# Editing a minibinder against a nucleotidyltransferase family protein

An aspartate projects from a helix of the target, a nucleotidyltransferase family protein from Paracoccaceae, putting a negative charge right beside a patch of leucine and alanine. A 65-residue minibinder is designed to cover this site. Every structure and change in binding described here is a computational prediction, and none has been measured.

Target sequence: MTGPRLAALVLAAGESRRFGASDKLLAPVNGAPMVAASMRLSLRPGISRRLVVASAAEVGDLARALGLDALMVRRGQPQSHSLRAGLHALRAEADRILVLLGDMPFLHAADIDALIAMPPDLPVCATDGQICMPPALFPAPWFDRLAATEGDRGAGGLLAEIPAGSRQFIRPERLRDIDRPADLP

Starting binder sequence: MTESERERRRRGMPPVSKKTFRILIEAARASEDPEAMTGRILKYLKENMTPEDFEKSMAEYRAAQ

That aspartate is the target's Asp61. At the start, it forms a salt bridge with Arg8 on the binder's first helix and a hydrogen bond with Tyr44 on the third. The binder's second helix runs past it toward the target loop from Gly31 to Pro33. Each trial edits the best design so far, the incumbent, and is judged against it.

Trial 1. Does methionine in place of the binder's Leu24 improve recognition of the target? Result: No, predicted recognition worsens sharply. Leu24, on the second helix, rests against the target's Leu62 and Ala65. The methionine variant cannot be placed reliably on the target, so its contacts are unknown. A longer, more flexible side chain may fit this patch poorly.

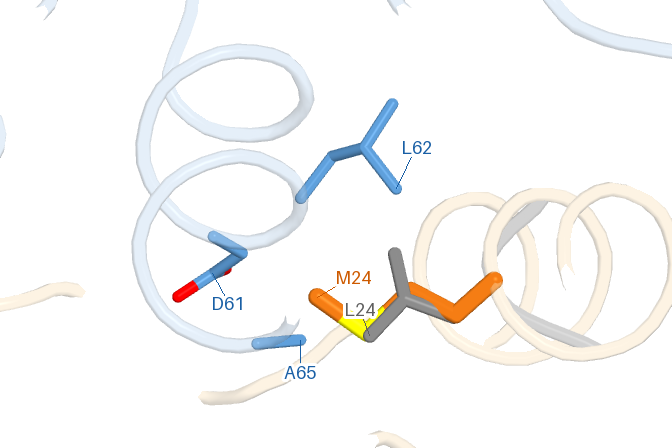
Methionine (orange) in place of Leu24 (gray), with the target's Asp61, Leu62 and Ala65 in blue. In every panel, a dashed line is a polar contact in that particular model; the text follows the consensus of the predictions, so the two can differ.

Trial 2. Suppose the binder has alanine in place of Glu26. What happens to binding? Result: It is predicted to improve, and this variant becomes the incumbent. The glutamate, on the second helix, only grazes the target's Gly31, and alanine grazes Gly31 and Ala32. Such faint contacts explain little, though shedding a negative charge beside this loop may help.

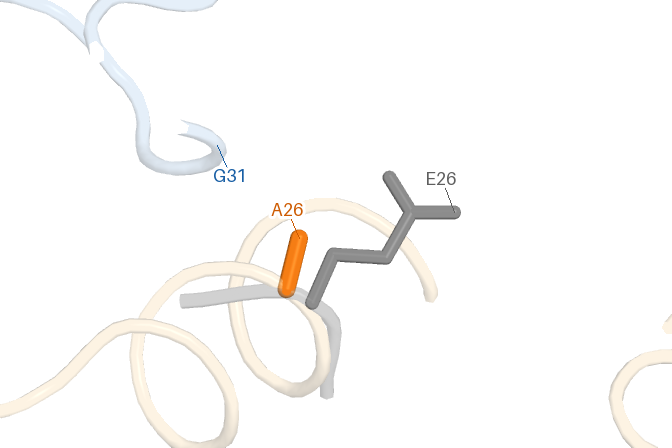
Alanine in place of Glu26, near the target's Gly31.

Trial 3. How does predicted affinity change with tyrosine in place of the binder's Arg40? Result: It falls steeply, so arginine stays. From the third helix, Arg40 donates a hydrogen bond to the backbone of the target's Leu66. Tyrosine loses that bond and only brushes the target's Ala65, which suggests that its rigid ring cannot follow arginine's flexible reach.

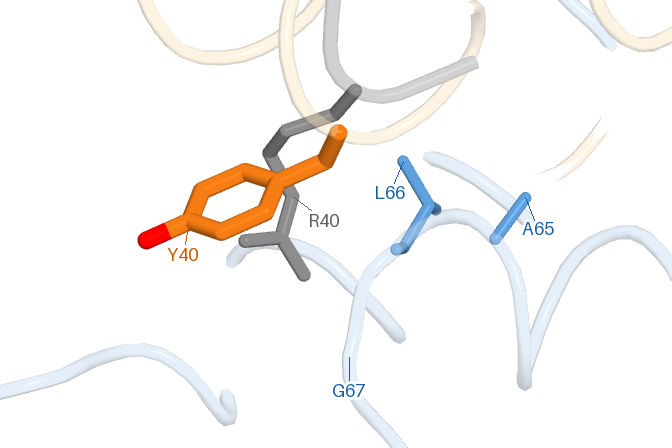
Tyrosine in place of Arg40, with the target's Ala65, Leu66 and Gly67.

Trial 4. Does leucine in place of the binder's Ile41 give better recognition? Result: No, predicted recognition worsens. Ile41, on the third helix, sits against the target's Ala65, while leucine reaches Leu66 as well. Elsewhere, however, the binder's Lys19 loses its salt bridge to the target's Glu58, and the binder's Ala30 leaves the target's Ala32. The new shape may nudge the rest of the interface out of position.

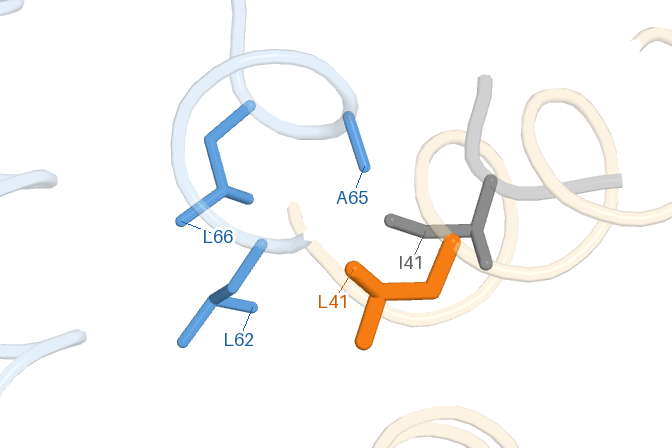
Leucine in place of Ile41, with the target's Leu62, Ala65 and Leu66.

Trial 5. Suppose the binder carries glutamine in place of Ala26. What becomes of binding? Result: Little change is predicted, and alanine stays. Alanine skims the target's Gly31 and Ala32, glutamine only Gly31. Because glutamine resembles an uncharged glutamate, the tie suggests that the original residue's drawback is its charge more than its size.

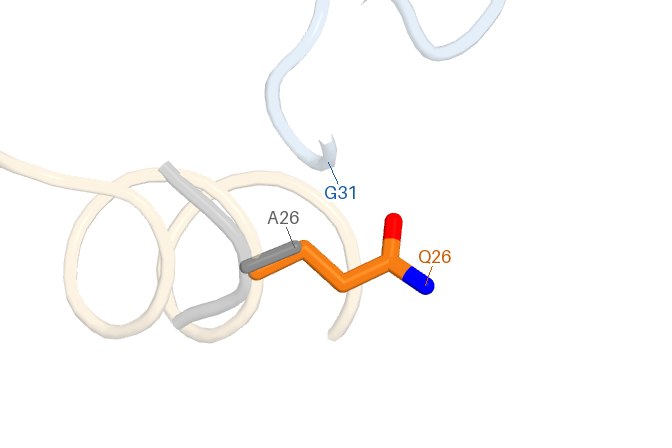
Glutamine in place of Ala26, near the target's Gly31.

Trial 6. What does isoleucine in place of the binder's Leu24 do to predicted affinity? Result: It rises sharply, giving a new incumbent. Isoleucine keeps leucine's contacts with the target's Leu62 and Ala65 and adds one with Asp61. Branching closer to the backbone may let it nestle better against this helix. The gain comes even though the binder's Met13 parts from the target's Arg64, and both the salt bridge from Lys19 and the contact from Ile23 to the target's Glu58 disappear.

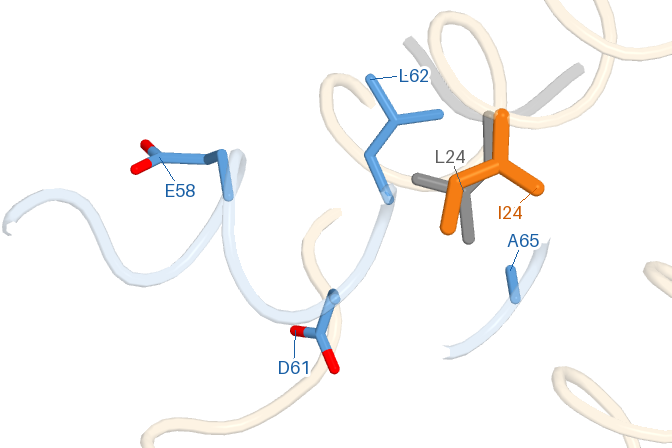
Isoleucine in place of Leu24, with the target's Glu58, Asp61, Leu62 and Ala65.

Trial 7. With Ile24 now in the binder, does leucine in place of Ile41 improve recognition? Result: No, predicted recognition is far worse. Leucine again touches the target's Leu66 in addition to Ala65, but now the binder's Arg40 loses its contact with Leu66. In both backgrounds, leucine seems to gain a local contact at the expense of others.

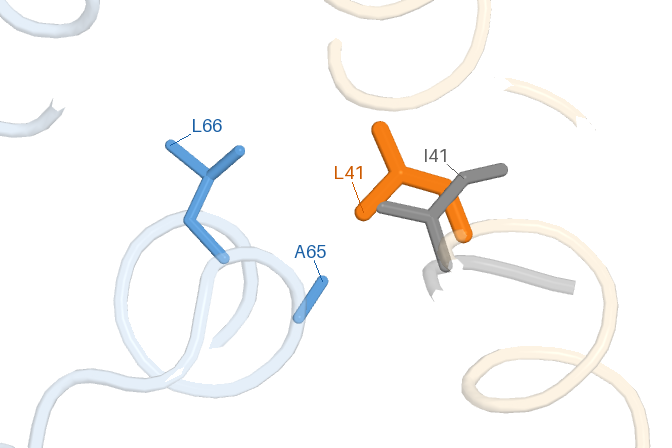
Leucine in place of Ile41, with the target's Ala65 and Leu66.

Trial 8. Suppose methionine stands in place of the binder's Arg8. How does binding respond? Result: It is expected to weaken, so arginine is kept. Arg8 pairs with the target's Asp61, whereas uncharged methionine finds no lasting contact with the target. The missing salt bridge is the likely cost.

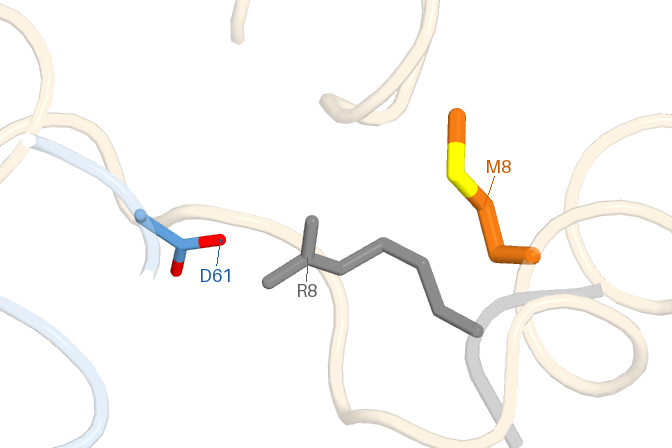
Methionine in place of Arg8, with the target's Asp61.

Trial 9. How does predicted affinity respond to asparagine in place of the binder's Thr20? Result: It holds steady, and the incumbent stands. Either small polar residue lies against the target's Glu58 from the second helix. Along that helix, Arg29 and Ala30 gain contacts with the target's Gly31 and Ala36, respectively, while Ile23 and Ile24 lose theirs with the target's Leu26 and Ala65. These shifts may roughly cancel.

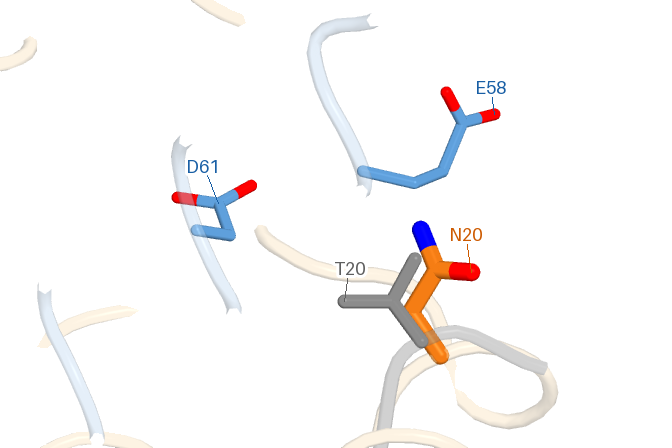
Asparagine in place of Thr20, with the target's Glu58 and Asp61.

Trial 10. Does threonine in place of the binder's Ala26 improve recognition? Result: No, predicted recognition is essentially unaffected. Both residues only skim the target's Gly31, Ala32 and Pro33. The binder's Arg29 gains packing and a backbone hydrogen bond at Gly31, its Ala30 meets the target's Ala36, and its Ile24 leaves the target's Ala65, with no apparent net benefit.

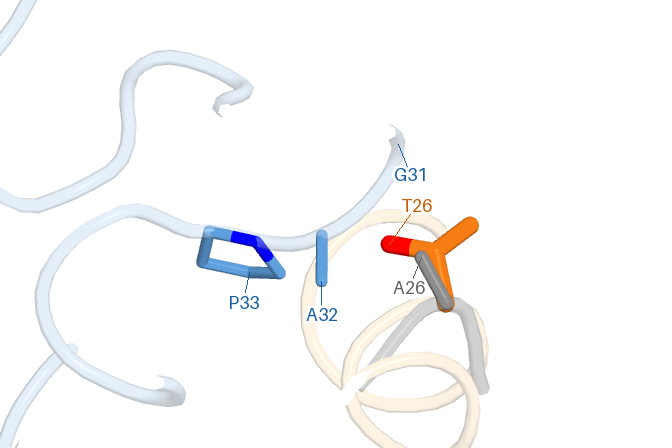
Threonine in place of Ala26, with the target's Gly31, Ala32 and Pro33.

Trial 11. Suppose the binder has histidine in place of Tyr44. What happens to binding? Result: It is predicted to weaken greatly. Tyr44 hydrogen bonds to the target's Asp61 and lies across Asp61, Arg64 and Ala65. The histidine variant yields no trustworthy bound arrangement. Its smaller ring probably cannot provide both the reach and the broad packing surface of tyrosine.

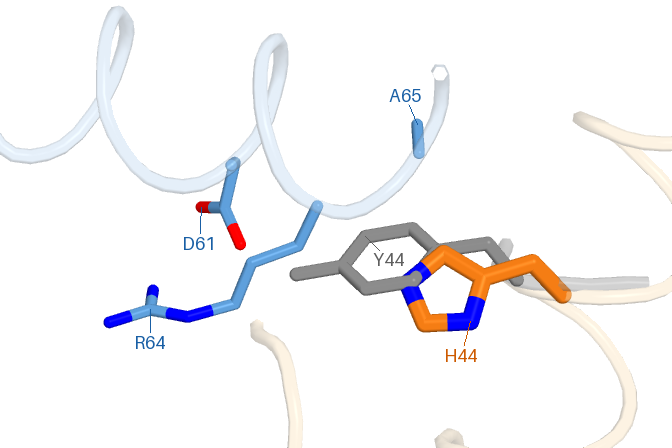
Histidine in place of Tyr44, overlaid on the incumbent's pose, with the target's Asp61, Arg64 and Ala65.

Trial 12. What change in predicted affinity follows from arginine in place of the binder's Ala26? Result: It stays about level. Despite its length and positive charge, arginine makes the same glancing contacts with the target loop as alanine. The binder's Ala30 again gains the target's Ala36, and its Ile24 loses the target's Ala65. Position 26 appears to have room to spare.

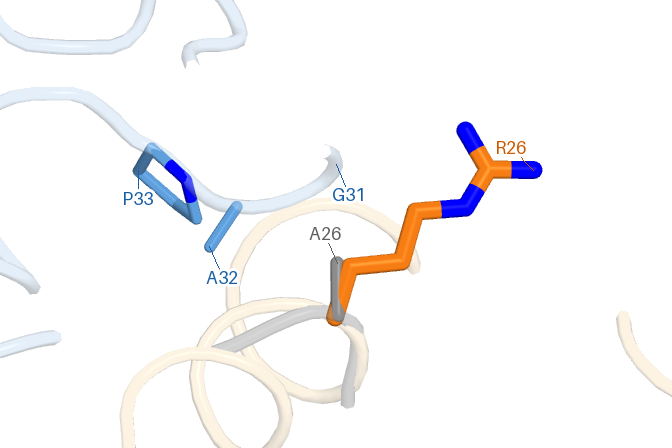
Arginine in place of Ala26, with the target's Gly31, Ala32 and Pro33.

Trial 13. Does serine in place of the binder's Ala26 confer better recognition? Result: No, predicted recognition is about the same, and alanine remains. Serine brushes the same loop residues, and its hydroxyl seems to add nothing. Elsewhere, the second helix gains and loses the same contacts as in trial 9.

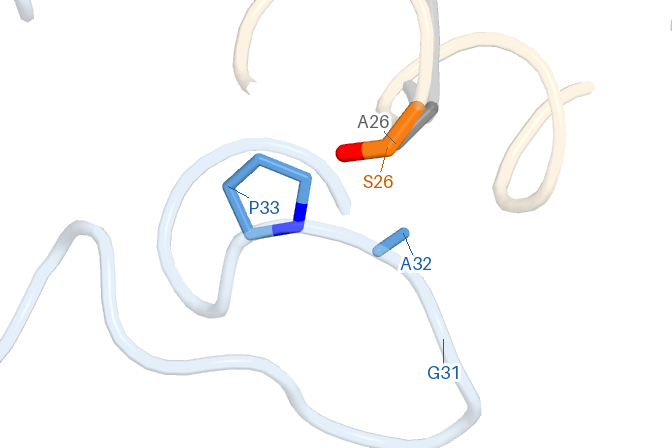
Serine in place of Ala26, with the target's Gly31, Ala32 and Pro33.

Trial 14. Suppose the binder carries methionine in place of Glu5. How does binding change? Result: It is predicted to improve, and the edit joins the incumbent. Neither residue, on the first helix, keeps in contact with the target. The binder's Arg29 and Ala30 pick up the target's Gly31 and Ala36, while its Ile24 lets go of the target's Ala65. Those shifts also accompany neutral edits, so the contacts do not explain this gain.

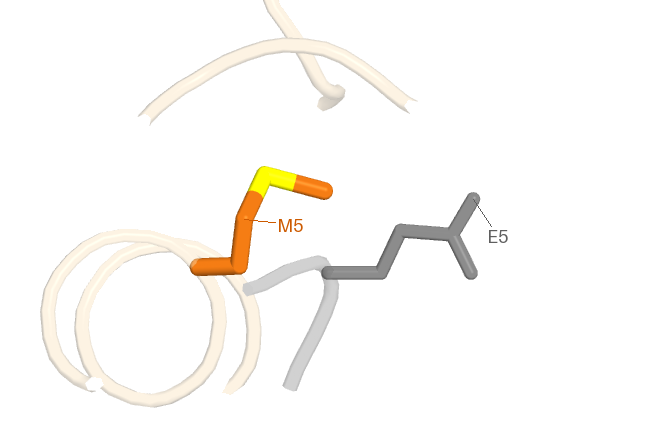
Methionine in place of Glu5, with no target residue near enough to be drawn.

Trial 15. How does predicted affinity change with leucine in place of the binder's Ile24? Result: It falls, so isoleucine stays. Leucine keeps the target's Leu62 but trades Asp61 for Ala65. The binder's Thr20, Arg29 and Ala30 also lose their packing against the target's Glu58, Gly31 and Ala36, respectively. The shape at position 24 may therefore influence how the whole second helix sits.

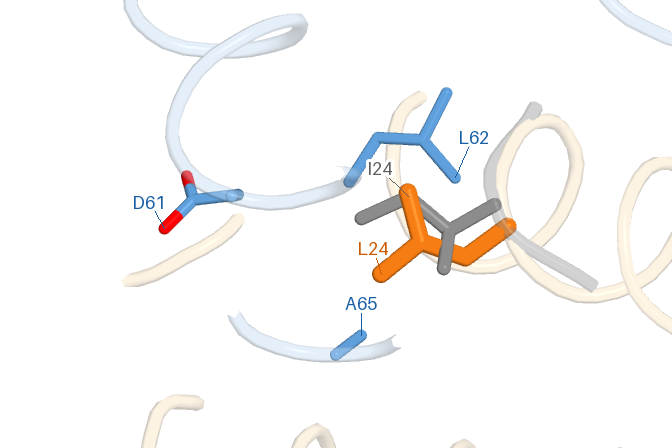
Leucine in place of Ile24, with the target's Asp61, Leu62 and Ala65.

The best design overall comes from trial 14 and is predicted to bind far better than the start. It carries methionine in place of Glu5, isoleucine in place of Leu24 and alanine in place of Glu26, and its interface is modelled with confidence.

Final binder sequence: MTESMRERRRRGMPPVSKKTFRIIIAAARASEDPEAMTGRILKYLKENMTPEDFEKSMAEYRAAQ

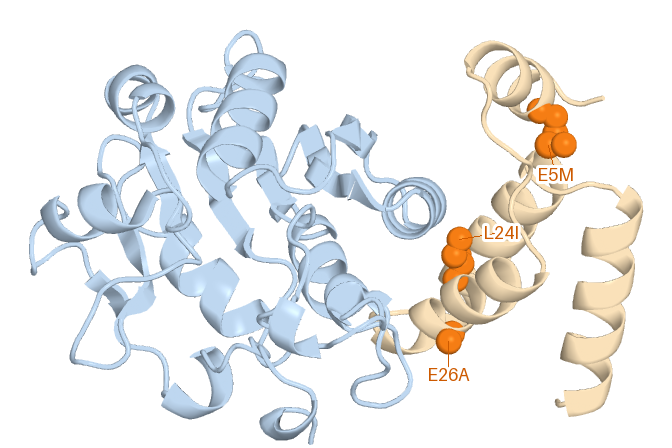
The final complex, with the target in pale blue, the binder in pale orange, and the changed side chains Met5, Ile24 and Ala26 as orange spheres.

The predictions favor a binder that surrounds the target's Asp61 with three kinds of side chain: arginine at position 8 for a salt bridge, tyrosine at 44 for a hydrogen bond and ring packing, and isoleucine at 24, which also meets the target's Leu62. Beside the target's Ala65 and Leu66, they favor arginine at binder position 40 and isoleucine at 41. Other binder positions are more forgiving: 20 accepts threonine or asparagine, and 26 takes alanine, serine, threonine, glutamine or arginine about equally. Methionine is preferred to glutamate at 5, for reasons that remain unclear.

The same predictions argue against glutamate at 26, methionine at 8, tyrosine at 40 and histidine at 44. They also warn against treating hydrophobic residues as interchangeable: isoleucine is preferred to leucine at both 24 and 41, and methionine at 24 does far worse than leucine.